# A nanobody against the thioredoxin-dependent peroxiredoxin of Tropheryma whipplei

The nanobody covered a surface made largely of loops near the N-terminus of its target, the thioredoxin-dependent peroxiredoxin of Tropheryma whipplei. Short stretches of helix and strand bordered the patch, which mixed hydrophobic side chains with exposed backbone.

Target sequence: MGGIVSNQVLPKGSFAPDFELVDQNGATVVLSEVAAKKDVVLFFFPLAFSGICTDELIQVRDSLDSFKSFEVFALSVDSKFTLRAYSESQGFSFALLSDFWPHGGVAKQFGAFLEDVGVASRSTFIVGKDLKIKASFFSGIHEPRDFSEIRAALAS

Starting nanobody: QVQLVESGGGLVQAGGSLRLSCAASGFTSSNYVEAWYRQAPGKEREWVAAIFTRNGVTRYADSVKGRFTISRDNAKNTVYLQMNSLKPEDTAVYYCNVQGISGGGLFETYWGQGTQVTVSA

A model of the two together, with the target as the first chain:
Amino acid sequence: MGGIVSNQVLPKGSFAPDFELVDQNGATVVLSEVAAKKDVVLFFFPLAFSGICTDELIQVRDSLDSFKSFEVFALSVDSKFTLRAYSESQGFSFALLSDFWPHGGVAKQFGAFLEDVGVASRSTFIVGKDLKIKASFFSGIHEPRDFSEIRAALAS
Amino acid sequence: QVQLVESGGGLVQAGGSLRLSCAASGFTSSNYVEAWYRQAPGKEREWVAAIFTRNGVTRYADSVKGRFTISRDNAKNTVYLQMNSLKPEDTAVYYCNVQGISGGGLFETYWGQGTQVTVSA
């Protein structure tokens, strides 16, 4: 049985699939176009307004110095309207991308979709200009990310 | 099942050109990334170029930018690597590779058998 393990994220050294999503304001983001200019950090998260998600994204917001050489995106299955309200409520300066339809389609391509609960995992991807994954990290829905390992990967 | 067959390798003088082909069959998933890798004797396998099937985006290792071009013929399900301005340092076995997340959520990677490219001074 090649059972579905929805938490197998794309590994370091593999390629990030391209995607086209809208951010919270309806602006189009194409991964390959953004990556051509700057390395990218992708923060998948389950749902806007939940406690762990909010704590983590506030940490990103408050430590942008660590990400200055990167374009930062957070991605969830929320609609762009929910993400806009979320961003405004917390003052996020990075874009939030709507993986609403097809539901979790981008998260699935990254191995970051939790089929049992229908939301993204707390997975993080660092993507180079060549679209190679420089680092990837998985955390489940109830486990916060380890930002120390993420920051270490950003510095290398 | 999944089969990747490289061809087009050979011996060429420095400054010359070769075109490698990778014919693919037996794929059961879409949105895979197709790539070329190479391995010289005594060295680790290294990535050379990639093409993203969905939209035709391409990427290249710095050592080959401007000299190598990856492309795809969708009708023949074949990926090409056009290698121009070849240098002795390009001597290696070249491998075709396909990778991605399957519909079952598992990372899959497939390799061809390799084709030898030898560039003489």

Target Phe15 lay against nanobody Val33, Trp47 and Ala50. To one side, CDR2 met target Asp18, Ser32 and Lys129 to Leu131; to the other, CDR3 met target Leu10, Pro11 and Gln109 to Gly111.

All structures and binding changes here came from a computational model's assessment of predicted interfaces, not from measurement. Numbering is sequential along each chain, not an antibody scheme. Every substitution was made in the nanobody, on the current lead, which was initially the starting design.

## Trial 1: Asn55 to Glu, Arg59 to Asn, Gln99 to His, Phe107 to Tyr

In CDR2, Asn55 hydrogen-bonded to target Asp18, and Arg59 to the backbone of target Ser32 and Lys129. In CDR3, Gln99 bonded to the target Phe15 backbone, and Phe107 rested against target Leu10, Pro11 and Ser14. Predicted affinity decreased sharply when all four were replaced. The variant could not be placed reliably, and although disrupted hydrogen bonds were a plausible cause, no single substitution could be blamed.

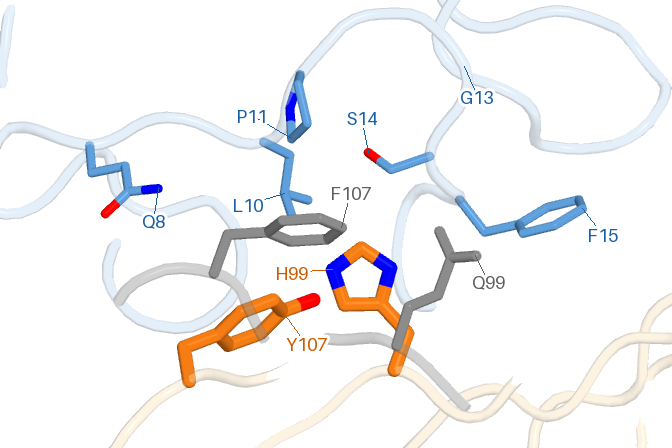
Phe107 to Tyr and Gln99 to His, overlaid on the earlier pose near target Leu10, Pro11 and Phe15, with old side chains gray, new ones orange and target residues blue. Here and below, any dashes link polar atoms that lie close in one sampled model; the text counts only contacts that most of the models share.

## Trial 2: Ile101 to Val

Ile101 in CDR3 touched target Leu10, Gln109, Phe110 and Gly111. Shortening it left computed binding essentially unchanged, and the starting design stayed the current lead. Valine reached only target Gln109, so the other contacts seemed dispensable in this setting.

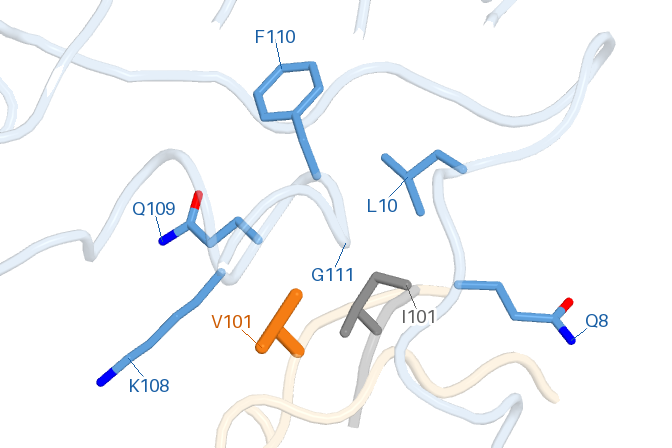
Ile101 to Val beside target Leu10, Gln109, Phe110 and Gly111.

## Trial 3: Arg59 to Tyr

Besides its backbone hydrogen bonds, Arg59 lay along target Asp130 and Leu131. Tyrosine here was predicted to destabilize the complex severely. No dependable pose emerged, probably because a rigid ring with one hydroxyl could not bridge separate stretches of backbone as arginine's guanidinium group did.

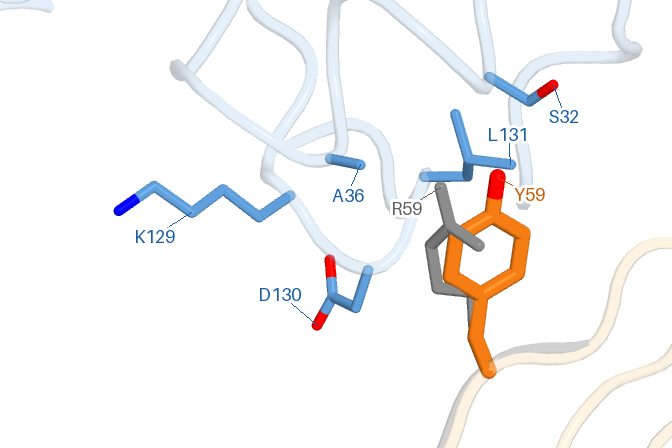
Arg59 to Tyr, overlaid on the earlier pose near target Ser32, Lys129 and Asp130.

## Trial 4: Ser102 to Asn, Leu106 to Lys

Within CDR3, Ser102 had no lasting contact with the target, while Leu106 leaned on target Val5. The pair of substitutions was expected to enhance affinity, and the variant became the current lead. Asn102 also stayed clear of the target, and Lys106 only grazed target Ser6 and Gln8. These contacts did not explain the gain or show which substitution produced it.

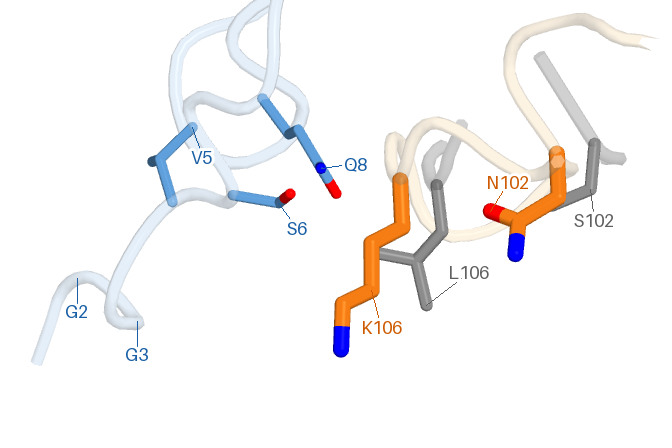
Leu106 to Lys and Ser102 to Asn near target Val5, Ser6 and Gln8.

## Trial 5: Asn31 to Ser, Phe52 to Leu, Ile101 to Asp, Phe107 to Tyr

In the current lead, Asn31 of CDR1 touched target Gln109, and Phe52 of CDR2 covered target Phe15, Pro17 and Leu131. Ile101 and Phe107 flanked target Leu10, with the Phe107 backbone now bonded to target Gln8. Computed binding went down steeply.

The pose shifted, and nanobody Val57 left target Ser32. Ser31 and Asp101 made no stable contact, Leu52 met target Asp18 and Leu131, and Tyr107 kept only target Leu10. A smaller residue at 52 and a charge beside a hydrophobic patch may both have contributed.

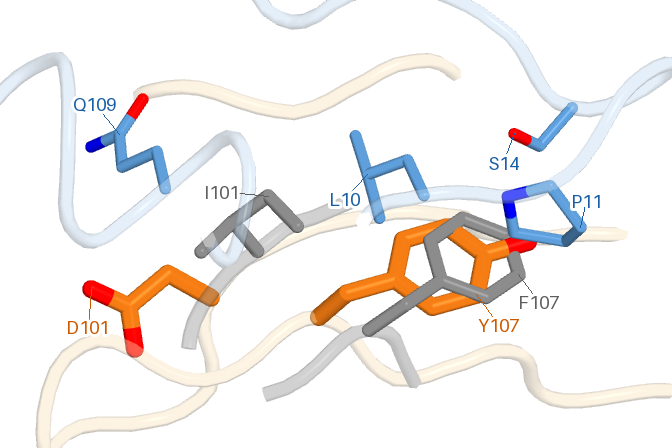
Phe107 to Tyr and Ile101 to Asp near target Leu10, Pro11 and Gln109, with the old binder overlaid on the new pose.

## Trial 6: Ile101 to Val

Ile101 still spanned target Leu10 and Gln109 to Gly111, now in a loop carrying Asn102 and Lys106. This time valine decreased predicted affinity. It again touched only target Gln109, but nanobody Phe107 also lost its hold on target Gln8, while nanobody Gln99 gained contact with target Phe15. The cost of valine apparently depended on how the rest of CDR3 settled.

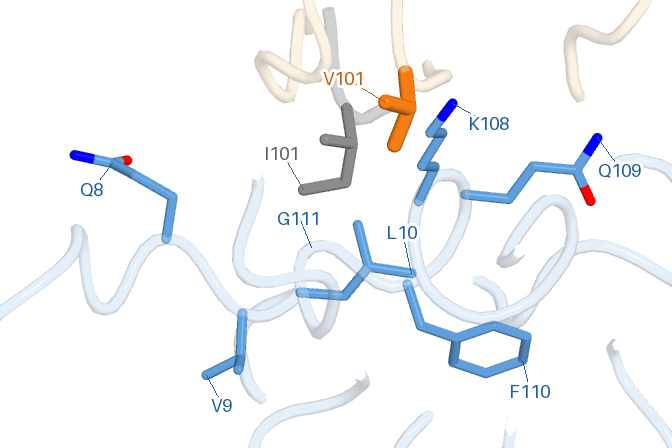
Ile101 to Val among target Gln8, Leu10 and Gln109 to Gly111.

## Trial 7: Gly105 to Leu, Lys106 to Leu

Both CDR3 residues merely brushed target Ser6 and Gln8. Two leucines were expected to reduce affinity, so the current lead stood. Leu105 reached target Glu115, and Leu106 remained marginal. Losing glycine's flexibility or undoing the earlier lysine substitution could have been responsible.

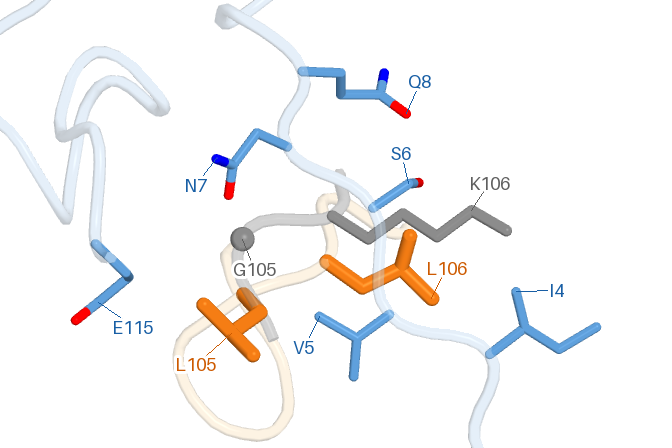
Gly105 to Leu and Lys106 to Leu near target Ser6, Gln8 and Glu115.

## Trial 8: Arg54 to Tyr, Gln99 to Lys, Gly105 to Asp, Lys106 to His

Arg54 in CDR2 skimmed target Asp18 to Glu20, and Gly105 and Lys106 skimmed target Ser6 and Gln8. Gln99 touched target Ser14 and bonded to the target Phe15 backbone. Together the substitutions were predicted to destabilize the complex greatly, and the binding mode became uncertain. Gln99 had the firmest contacts to lose, making it a suspect, though it was not tested alone.

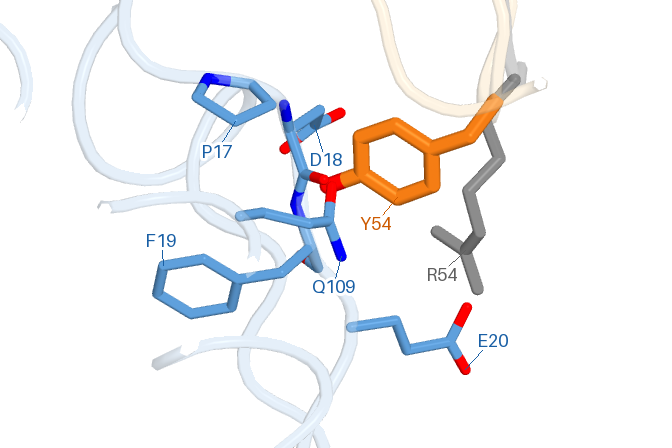
Arg54 to Tyr, overlaid on the earlier pose near target Asp18, Phe19 and Glu20.

## Trial 9: Thr109 to Glu

Nanobody Thr109, late in CDR3, sat away from the target. Predicted affinity held about level with glutamate, which was not adopted. The new side chain also found no partner, which likely explained why its charge was tolerated.

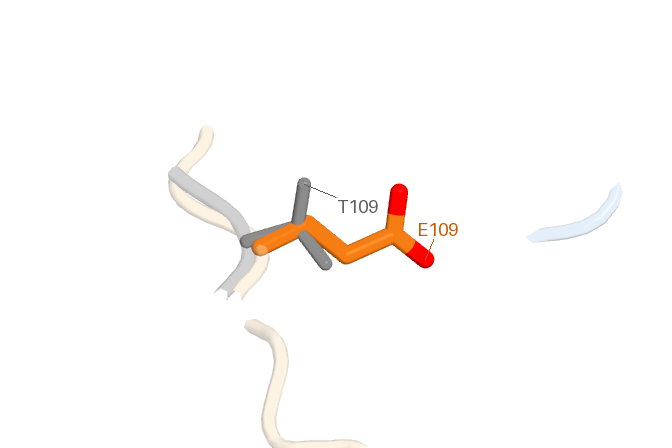
Thr109 to Glu, with no target residue near enough to draw.

## Trial 10: Arg59 to Lys

Arg59 linked the backbone of target Ser32 and Lys129 while touching target Asp130 and Leu131. With lysine, computed binding went down a long way. Lys59 retained target Lys129 and Asp130 but lost target Ser32 and Leu131. Positive charge alone seemed insufficient: the site probably needed arginine's reach and broad array of hydrogen-bond donors.

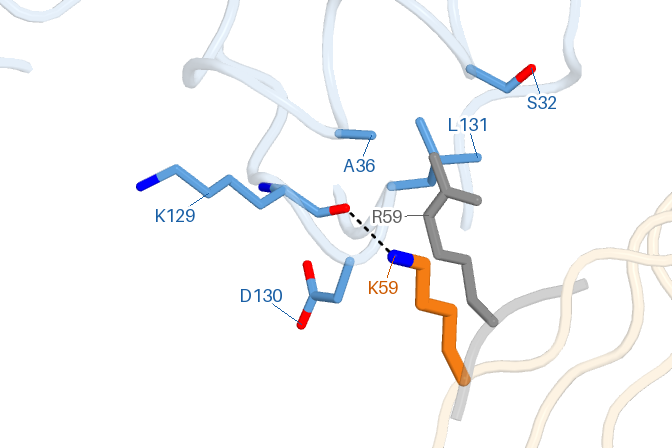
Arg59 to Lys among target Ser32, Lys129, Asp130 and Leu131.

## Trial 11: Phe107 to Arg

Phe107 lay against target Gln8, Leu10, Pro11 and Ser14, its backbone bonded to target Gln8. Arginine was expected to reduce affinity. Of those partners it kept only target Leu10. Nanobody Ile101 also lost target Phe110 and Gly111, and nanobody Gln99 traded side-on contact with target Ser14 for target Phe15. A flat ring seemed to seat CDR3 better than a flexible, charged chain.

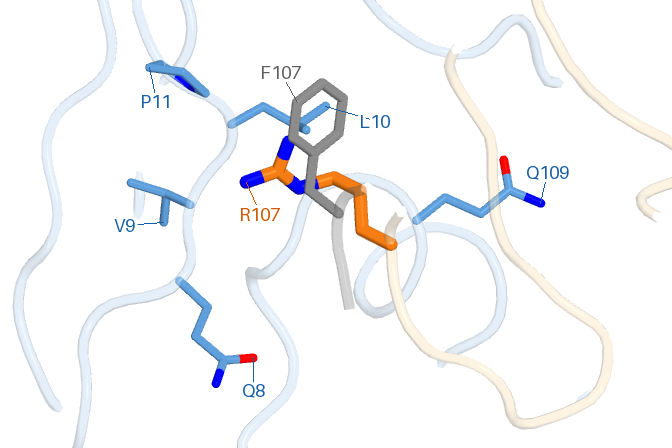
Phe107 to Arg near target Gln8, Leu10 and Pro11, with the old binder overlaid on the new pose.

## Trial 12: Arg59 to Trp, Gln99 to Asn, Ile101 to Leu, Gly105 to Tyr

Arg59 and Gln99 both bonded to target backbone, Ile101 sat between target Leu10 and Gln109, and Gly105 hovered near target Gln8. Predicted affinity decreased heavily, and no trustworthy pose was found. Given the tyrosine and lysine results, losing Arg59 may have been enough, leaving the other substitutions unjudged.

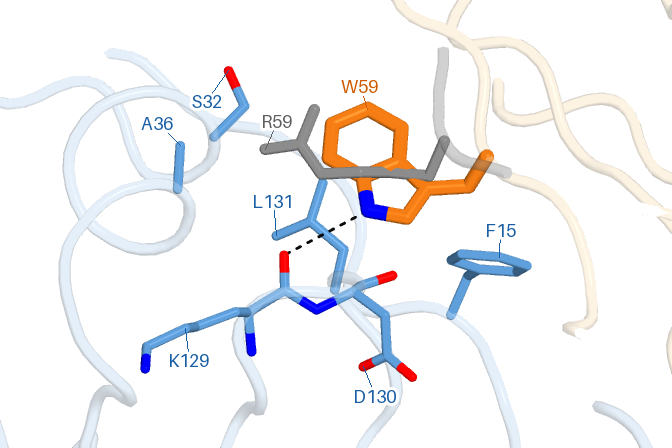
Arg59 to Trp near target Ser32, Lys129, Asp130 and Leu131.

## Trial 13: Phe52 to Trp

The Phe52 ring contacted target Phe15, Pro17 and Leu131. Tryptophan was predicted to stabilize the complex substantially and was carried into the current lead. It preserved those contacts and added a hydrogen bond to the backbone of target Ala16. The indole NH probably supplied a donor that phenylalanine lacked, without sacrificing hydrophobic cover.

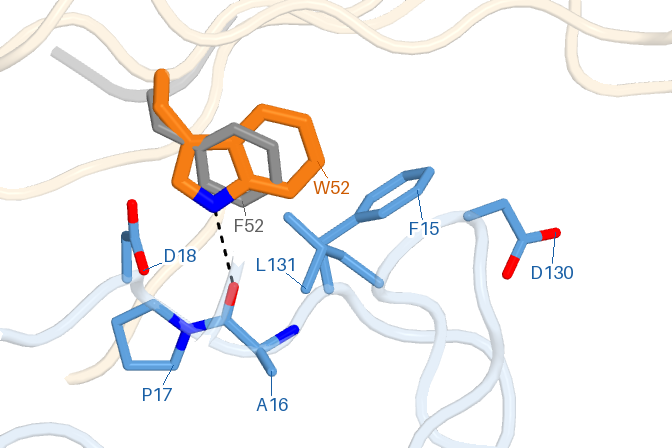
Phe52 to Trp beside target Phe15, Ala16, Pro17 and Leu131.

## Trial 14: Phe107 to Tyr

Phe107 still engaged target Gln8, Leu10, Pro11 and Ser14. Adding a hydroxyl made little difference to computed binding, and phenylalanine stayed. Tyrosine kept the same contacts, including the backbone bond, suggesting that it had not been the main problem in trials 1 and 5.

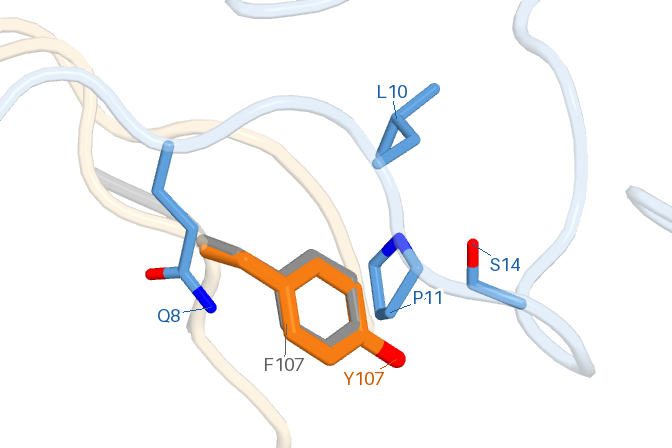
Phe107 to Tyr beside target Gln8, Leu10, Pro11 and Ser14.

## Trial 15: Trp52 to Gln, Thr53 to Ile, Ile101 to Val, Thr109 to Glu

Trp52 covered target Phe15, Pro17 and Leu131 and bonded to target Ala16. Ile101 touched target Leu10 and Gln109 to Gly111, while nanobody Thr53 and Thr109 had no regular partner. Computed binding went up, and all four substitutions entered the current lead.

Gln52 gave up target Phe15 and Leu131 but kept target Pro17 and bonded to the backbone of both target Ala16 and Asp18. Val101 this time held target Leu10, Gln109 and Gly111, and Ile53 and Glu109 stayed off the interface. Glutamine's amide, which can both donate and accept hydrogen bonds, plausibly suited the exposed backbone, but its contribution was not isolated.

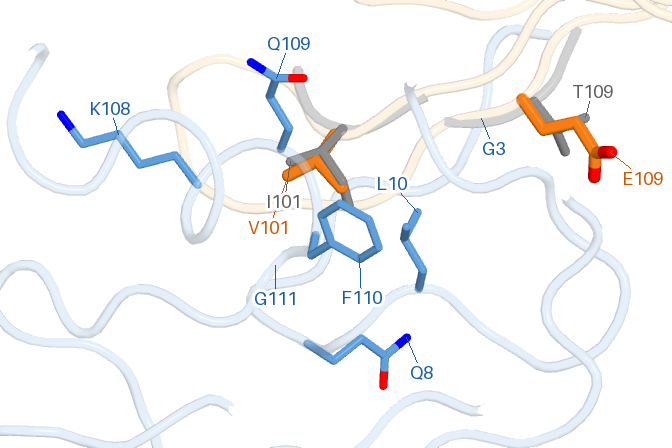
Ile101 to Val and Thr109 to Glu, with target Leu10, Gln109 and Gly111.

## Trial 16: Val33 to Leu, Phe107 to Tyr

Val33 in CDR1 abutted target Phe15, and Phe107 rested against target Leu10, Pro11 and Ser14. This pair was expected to reduce affinity drastically, and the variant's placement was unreliable. Since tyrosine alone had been neutral in the previous lead, the likelier cause was the longer leucine crowding target Phe15.

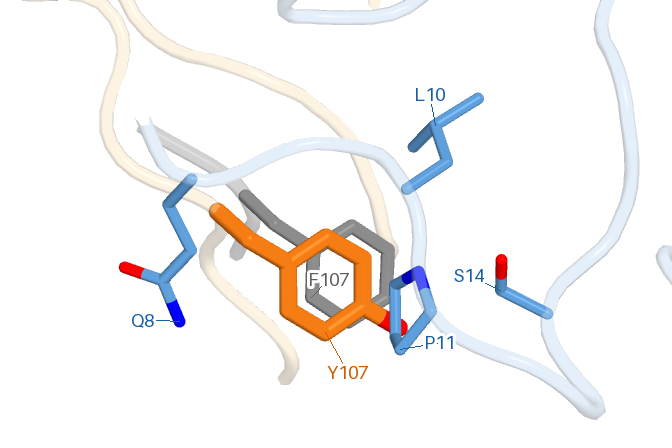
Phe107 to Tyr near target Gln8, Leu10, Pro11 and Ser14.

## Trial 17: Arg54 to Tyr, Asn55 to Lys, Val101 to Asn, Glu108 to Thr

Arg54 now bonded to the backbone of target Asp18, a residue Asn55 also hydrogen-bonded to. Val101 touched target Leu10, Gln109 and Gly111, and nanobody Glu108 lay clear of the target. Predicted affinity decreased markedly. Tyr54 and Thr108 made no persistent contact, Asn101 kept only target Gln109, and Lys55 formed a salt bridge with target Glu20. That bridge apparently could not offset the losses at target Asp18 and Leu10.

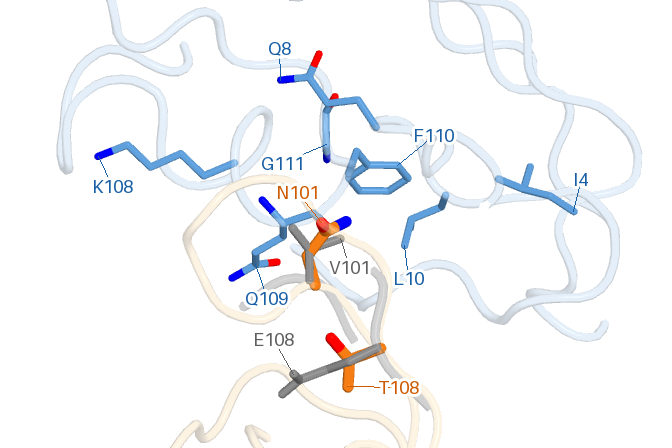
Val101 to Asn and Glu108 to Thr, with target Leu10, Gln109 and Gly111.

## The resulting design

The best design came from trial 15. It carried Gln52, Ile53, Val101, Asn102, Lys106 and Glu109, with a confidently modelled interface and predicted affinity far above that of the start.

Final nanobody: QVQLVESGGGLVQAGGSLRLSCAASGFTSSNYVEAWYRQAPGKEREWVAAIQIRNGVTRYADSVKGRFTISRDNAKNTVYLQMNSLKPEDTAVYYCNVQGVNGGGKFEEYWGQGTQVTVSA

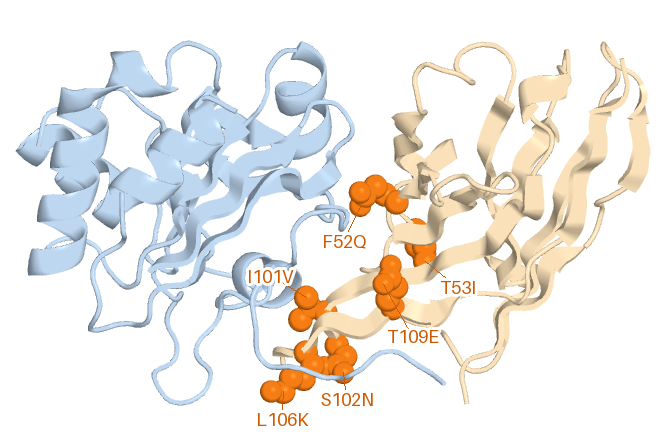
The whole final complex, with the target pale blue, the nanobody pale orange and side chains that differ from the start shown as orange spheres.

## What this target wants from a binder

The predictions favored side chains that hydrogen-bond to the target's exposed backbone. Nanobody Arg59, bridging target Ser32 and Lys129, was the clearest case, as even lysine could not replace it. Position 52 did best with a group able to bond to target Ala16: tryptophan on direct evidence, or glutamine alongside other substitutions. Nanobody Arg54 and Asn55 at target Asp18, and Gln99 at target Phe15, also looked worth keeping, although they were only changed in combinations.

The hydrophobic contacts favored a close fit: nanobody Val33, Trp47 and Ala50 around target Phe15, an aromatic ring at 107 against target Leu10 and Pro11, and isoleucine or, depending on context, valine at 101. Nanobody position 109 tolerated an added charge.

The predictions argued against replacing Arg59 or putting arginine at 107. More tentatively, they disfavored extra bulk at 33, polar residues at 101, and replacing Gly105, whose backbone bonded to that of target Gln8 in the final design.